The target is a DUF4224 domain-containing protein from Betaproteobacteria.

Target sequence: MFLTAEEVRQLTNRVQRRAQAVVLNSLGVEHKIRPDGSIIVLRAHVEHLLGAGTPAYRQEREYEIDRSIM

Starting nanobody: EVQLVESGGGLVQTGGSLRLSCTASGSISKFAVMGWYRQVPGTQYELVAGIYGYNLRYYEDSVKGRFTISRDNAKNTLYLQMNSLKPEDTGMYYCAGYDLLERKSSWGQGTQVTVSS

Structure prediction before any mutation:
Amino acid sequence: MFLTAEEVRQLTNRVQRRAQAVVLNSLGVEHKIRPDGSIIVLRAHVEHLLGAGTPAYRQEREYEIDRSIM
Amino acid sequence: EVQLVESGGGLVQTGGSLRLSCTASGSISKFAVMGWYRQVPGTQYELVAGIYGYNLRYYEDSVKGRFTISRDNAKNTLYLQMNSLKPEDTGMYYCAGYDLLERKSSWGQGTQVTVSS
Repeated sequence: MFLTAEEVRQLTNRVQRRAQAVVLNSLGVEHKIRPDGSIIVLRAHVEHLLGAGTPAYRQEREYEIDRSIM
Repeated sequence: EVQLVESGGGLVQTGGSLRLSCTASGSISKFAVMGWYRQVPGTQYELVAGIYGYNLRYYEDSVKGRFTISRDNAKNTLYLQMNSLKPEDTGMYYCAGYDLLERKSSWGQGTQVTVSS
């Protein structure tokens, strides 16, 4: 399932498709653009990101803290 | 690395309201996902509410209609407005953000919410 056009507008806070793609690229959100210019974002990808706040993500944050000097 | 600090927790009676704030030491605009999570010690973290990008919001069913998440990139702050609080909402509330480009998460220290009957 894909995000609806309204959900993409909510995600990006943009109306124009070109501007939406710029925001998606800047956030690192994977997407594709159809020949008609419409934007595809997988709903499952968005749902997986919410799980990013689980204990596994907290453990990765602790791991990434050692990189603060780099 | 962006530091997140929660505030606004406390003790409140059933039916009361609290507004949690999560203030960042830098820009939160880079986080593709931000959210509020809660935990009662000895249990798993529970997603309470999340924001994808700017305005795409999700809520756990148990809080839908009572809680409102919002994100203000200009103030580098994430909010959780909690209304009609119940004793089962008691827990430690954490703010988190995930940077997809850097593949890093940031977590706050948490703020305690206690709802008395």

Nothing here is measured: every structure and outcome is a computed prediction.

Due to Ala32Thr + Ser106Asp in the binder, the predicted interaction is badly undermined. Ala32 in CDR1 originally rests against target Leu27, while Ser106 in CDR3 has no consistent partner. The mutant cannot be placed reliably on the target, so the cause is unclear, and the starting design remains the running best.

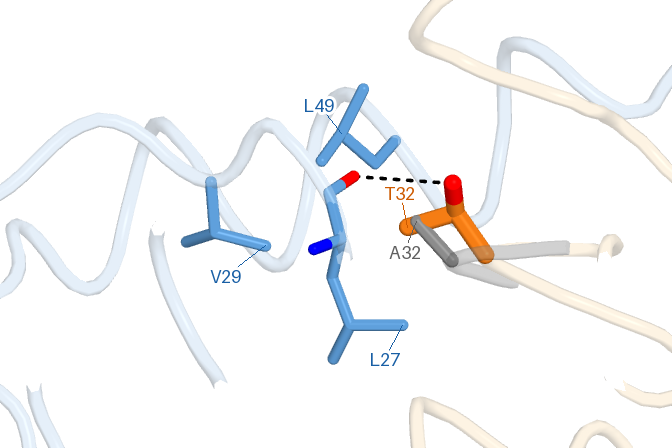
Ala32Thr near target Leu27, Val29 and Leu49, with the old side chain gray, the new one orange and target residues blue. Here and below, any dashes link polar atoms that lie close in one sampled model; only those that persist from model to model count as bonds in the text.

Carrying Val33Ala + Tyr58Leu, the binder is expected to attach far more firmly. Ala33 in CDR1 keeps valine's contacts with target Leu49 and Leu50, while position 58 in CDR2 switches from target Leu50 to Arg43 and Val46. The binder shifts, losing its Tyr37 hydrogen bond but gaining one from its Tyr59 backbone to target Arg43. Smaller side chains may let it settle better against this helix, though neither substitution is tested alone. Both carry forward into the running best.

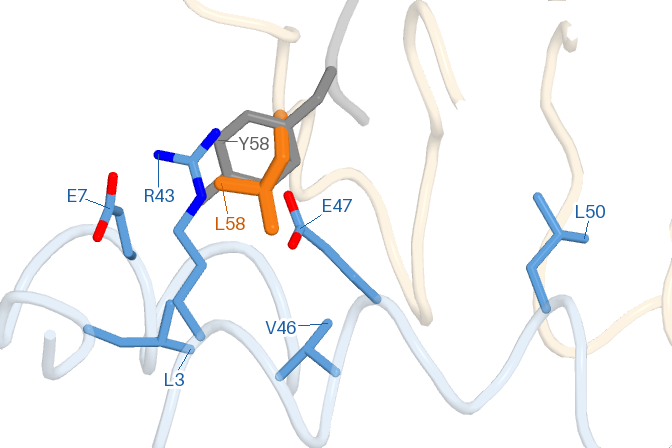
Tyr58Leu beside target Arg43, Val46, Glu47 and Leu50.

Tyr52Ser + Tyr59Ile leaves the nanobody a much weaker binder in the model, with no dependable pose. In the running best's CDR2, Tyr52 lies against target Val46 and Glu47, and Tyr59 supplies the backbone bond to Arg43. Serine probably cannot cover the surface that the ring does.

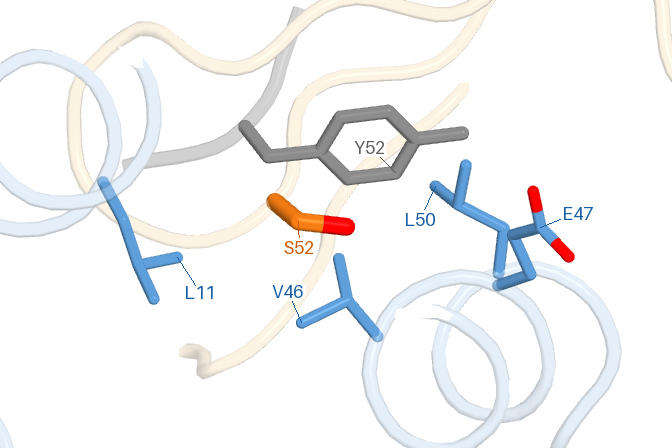
Tyr52Ser with target Leu11, Val46, Glu47 and Leu50.

The Asn55Arg + Tyr59Gln mutant has severely compromised predicted affinity. Arg55 in CDR2 keeps the backbone hydrogen bond to target Gln10, adds packing there and bonds to target Asn13. However, position 59 lets go of target Arg43 and Ala33 loses target Leu49, which may outweigh those gains.

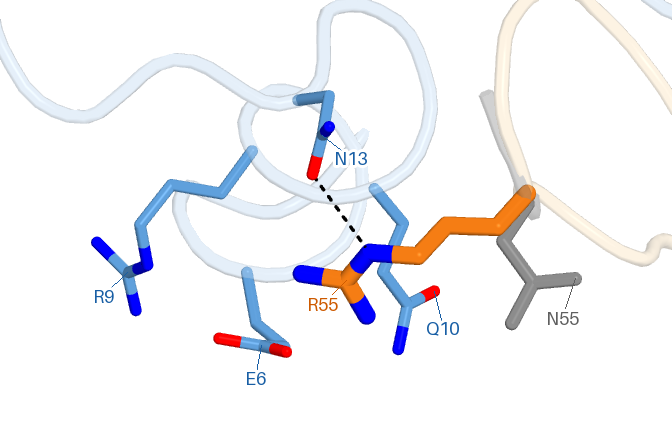
Asn55Arg near target Glu6, Arg9, Gln10 and Asn13.

Due to Leu56Ile + Arg103Lys, the modelled interaction is greatly weakened, and no reliable pose emerges. Leu56 in CDR2 normally nestles among target Leu3, Glu7, Gln10 and Leu11, whereas Arg103 in CDR3 only grazes target Gly53. That makes isoleucine the likelier culprit, since branching closer to the backbone could spoil a snug fit.

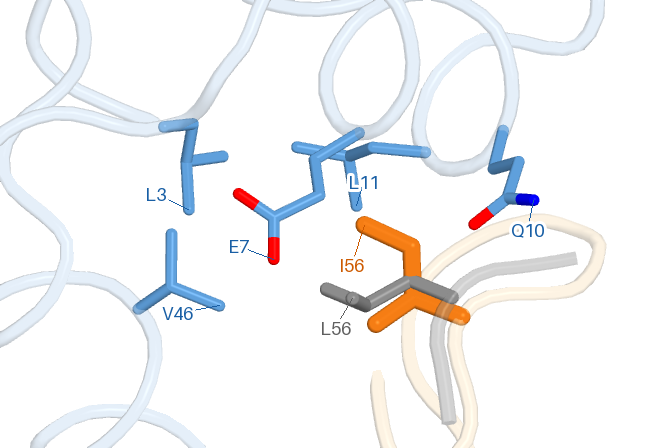
Leu56Ile among target Leu3, Glu7, Gln10 and Leu11.

With Met34Val + Leu58Thr, the binder is predicted to hold on far less firmly. Position 34 in CDR1 hardly reaches target Leu50 either way. Thr58 merely brushes target Arg43 and Glu47, where leucine packs against Arg43 and Val46, and the neighbouring Tyr59 bond disappears. Threonine may be too short and polar here.

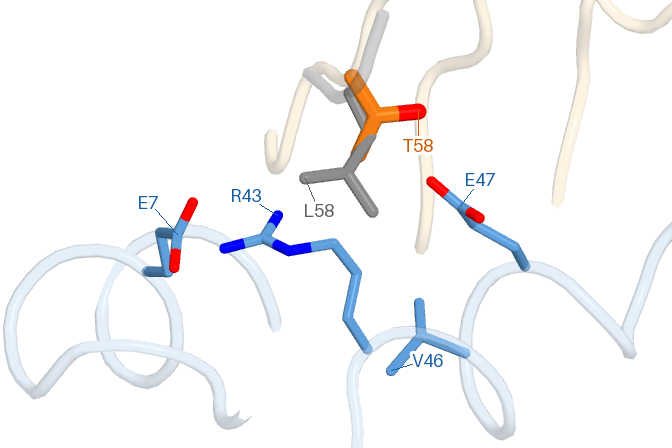
Leu58Thr beside target Arg43, Val46 and Glu47.

Ala33Val + Tyr52Phe makes for a much weaker predicted binder. Val33 still meets target Leu49 and Leu50, but Phe52 leaves target Glu47 for a hydrophobic group of Leu11, Val29, Val46 and Leu49. The pose changes and binder Leu58 loses both its partners. Tyrosine's hydroxyl may help orient the ring, although restoring valine could also contribute.

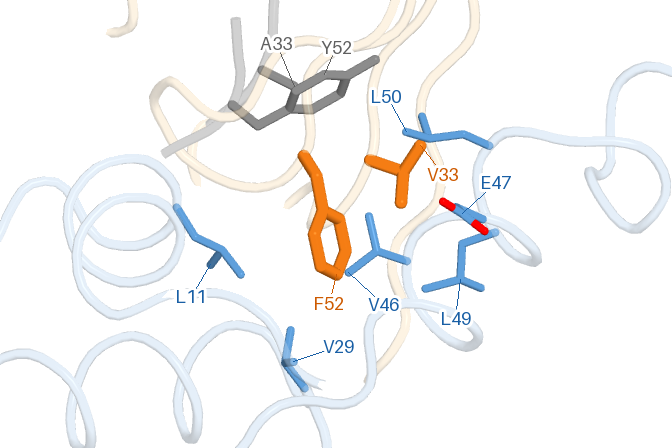
Tyr52Phe and Ala33Val with target Leu11, Val29, Val46, Glu47, Leu49 and Leu50.

The Leu56Phe + Gly97Met pair sharply reduces computed affinity. Phe56 keeps leucine's packing partners and adds target Val46, but gives up a backbone hydrogen bond to Gln10. Position 97 in CDR3 stays at the fringe of target Leu50. Added bulk plausibly drives the accompanying shift, which takes Leu58 off target Arg43 and Val46.

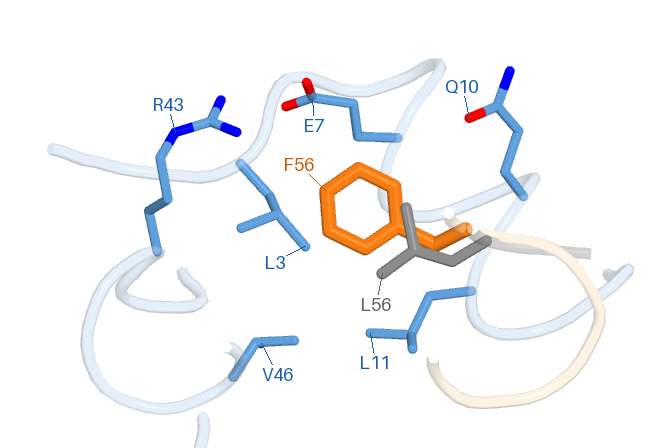
Leu56Phe among target Leu3, Glu7, Gln10, Leu11 and Val46.

Due to Leu58Val + Leu100Ser, the predicted interaction is undermined, though less drastically. Ser100 in CDR3 keeps contact with target Leu27 and adds hydrogen bonds to the backbone of Ser26 and Leu27. Val58 trades target Arg43 and Val46 for Glu47, and binder Leu56 and Tyr59 lose their backbone bonds. The new bonds apparently do not compensate.

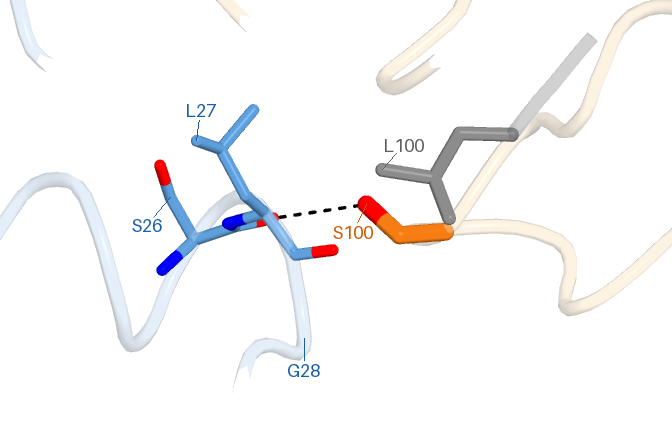
Leu100Ser next to target Ser26, Leu27 and Gly28.

Carrying Gly35Val + Lys104Gln, the binder is expected to attach much less firmly. Before and after, position 35 in CDR1 only skims target Leu50, and position 104 in CDR3 has no lasting contact. Yet the binder moves, and Ala33 loses target Leu49 and Leu50. A side chain in place of glycine may crowd its neighbours.

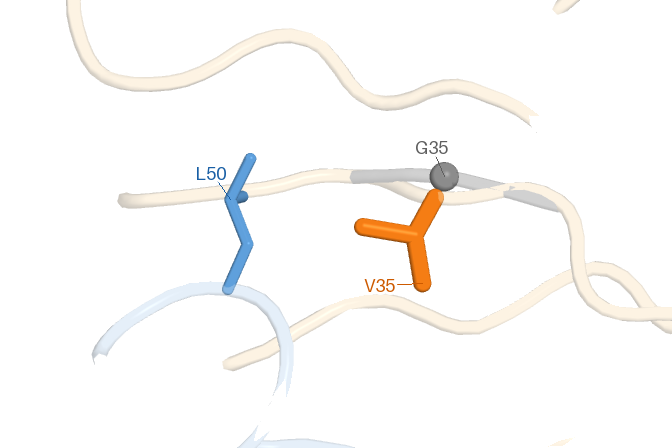
Gly35Val near target Leu50, with the old binder overlaid on the new pose.

Tyr54His + Leu58Gln leaves a far weaker binder by prediction. His54 in CDR2 preserves tyrosine's backbone bond to target Leu11 and its contact with Asn13. Gln58 keeps target Arg43 but exchanges Val46 for Glu47, and the shifted binder loses the backbone bonds at Leu56 and Tyr59. This hints that position 58 prefers leucine's nonpolar tip to an amide.

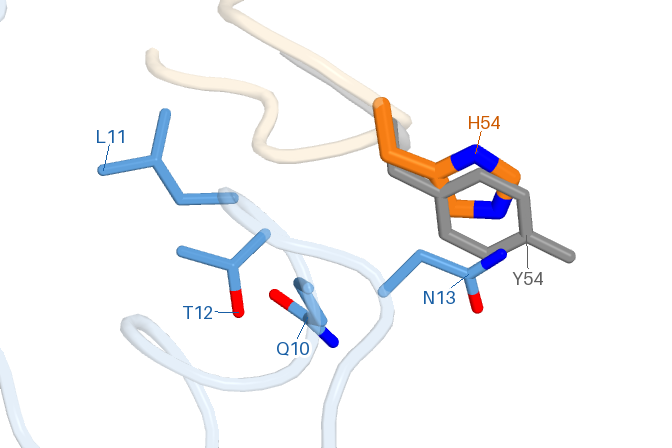
Tyr54His alongside target Gln10, Leu11, Thr12 and Asn13.

The Tyr52Met + Ala96Tyr mutant suffers a large drop in modelled affinity. Met52 contacts target Leu11, Leu49 and Leu50 instead of Val46 and Glu47, while position 96 in CDR3 remains marginal despite its new ring. As the pose changes, binder Ala33, Tyr37 and Leu56 each lose a hydrophobic partner. Either substitution could be responsible.

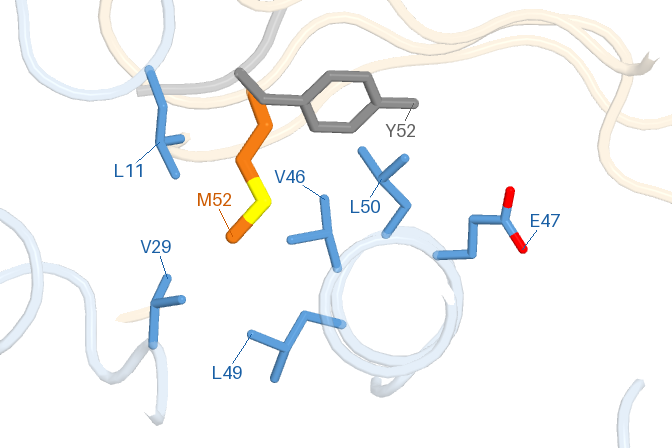
Tyr52Met with target Leu11, Val46, Glu47, Leu49 and Leu50.

Due to Asn55Leu + Tyr59Arg, the computed interaction is heavily undermined. Leu55 retains the backbone bond to target Gln10 and adds packing, but Arg59 loses the bond to target Arg43. Charge repulsion is conceivable, but neutral glutamine loses that bond too, suggesting that tyrosine helps position the backbone.

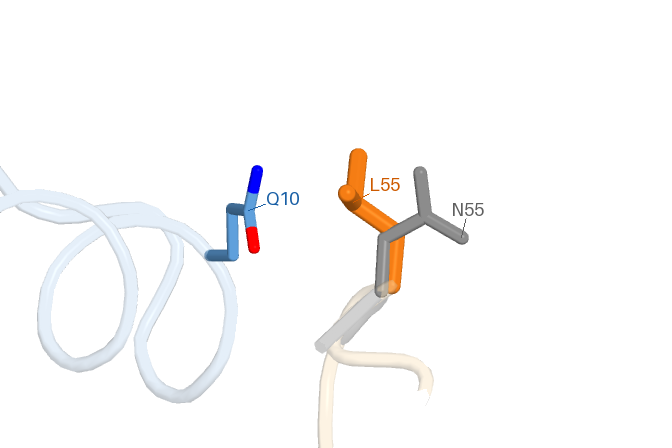
Asn55Leu beside target Gln10.

With Tyr52Pro + Asn55Ser, predicted attachment is far less firm, and the model finds no trustworthy arrangement. Proline removes the ring that covers target Val46 and Glu47. It also restricts the backbone, and so might distort the loop through which position 55 bonds to target Gln10.

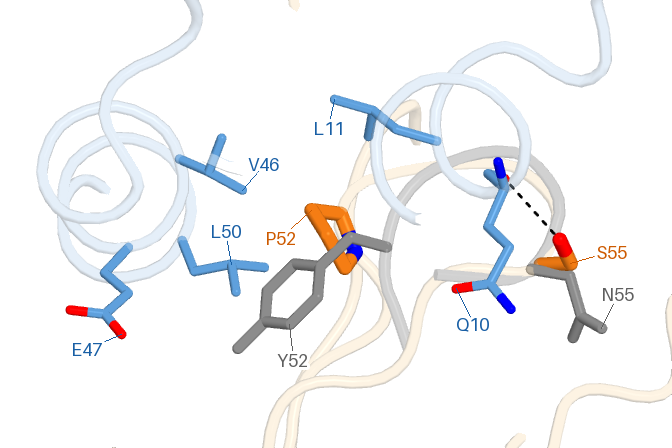
Tyr52Pro and Asn55Ser near target Gln10, Leu11, Val46 and Glu47.

Tyr52Trp + Tyr98Leu is predicted to leave the nanobody a much weaker binder. Trp52 keeps target Val46 but swaps Glu47 for Leu3 and Leu11 in an altered pose. In CDR3, Tyr98 spans target Leu49, Leu50, Ala52 and Gly53, whereas leucine reaches only Leu49. Both the larger ring and the reduced coverage may hurt.

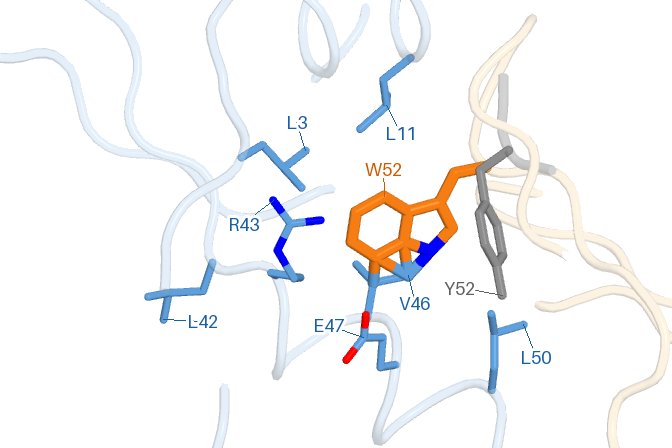
Tyr52Trp among target Leu3, Leu11, Val46 and Glu47.

The Ala33Leu + Tyr98Arg pair boosts predicted affinity. Leu33 presents a larger hydrophobic side chain to the same target Leu49 and Leu50. Arg98 packs against fewer residues than tyrosine, keeping target Leu50 and Ala52, but adds a hydrogen bond to the Ala52 backbone. The binder shifts: Leu58 loses target Val46, while framework Tyr37 bonds to the target's Gly51 backbone and meets Ala56, and framework Tyr45 reaches target Pro55. This broader framework contact may explain the gain, which cannot be assigned to either substitution. Both join the running best.

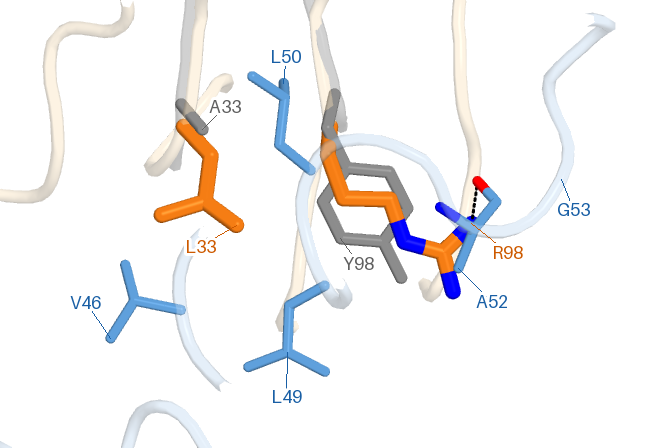
Tyr98Arg and Ala33Leu with target Leu49, Leu50, Ala52 and Gly53.

The best design overall differs from the start by Val33Leu + Tyr58Leu + Tyr98Arg and is predicted to bind far better.

Final sequence: EVQLVESGGGLVQTGGSLRLSCTASGSISKFALMGWYRQVPGTQYELVAGIYGYNLRLYEDSVKGRFTISRDNAKNTLYLQMNSLKPEDTGMYYCAGRDLLERKSSWGQGTQVTVSS

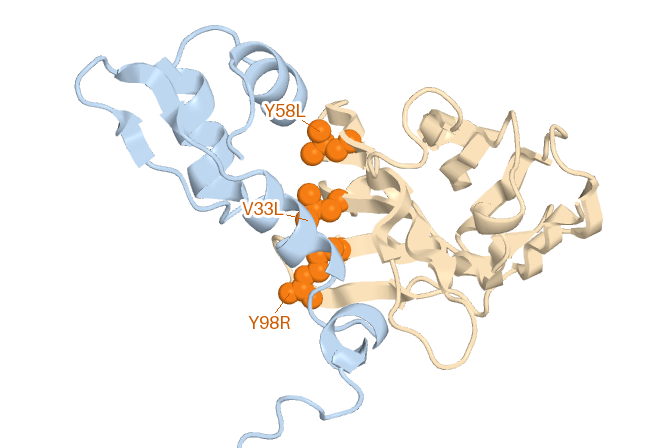
The final complex, with the target pale blue, the binder pale orange and side chains changed from the start as orange spheres.

For this target, the predictions favor hydrophobic coverage of the helix from Arg43 to Leu50, supplied by binder Leu33, Tyr37, Leu47, Tyr52 and Leu58. In CDR2 they favor leucine at 56 against target Leu3 and Leu11, plus backbone hydrogen bonds from positions 54, 55 and 59 to target Leu11, Gln10 and Arg43, respectively. Beyond that helix, they favor Arg98, paired with Leu33, bonding to the target's Ala52 backbone, with framework aromatics Tyr37, Tyr45 and Trp107 around target Pro55 and Ala56.

The predictions argue against replacing binder Tyr52 or Tyr59, reshaping Leu56, putting short or polar residues at 58, and adding bulk at 35, 96 or 97, although all of that evidence comes from paired substitutions. Extra local contacts tend not to pay off when CDR2 loses its backbone bond to target Arg43.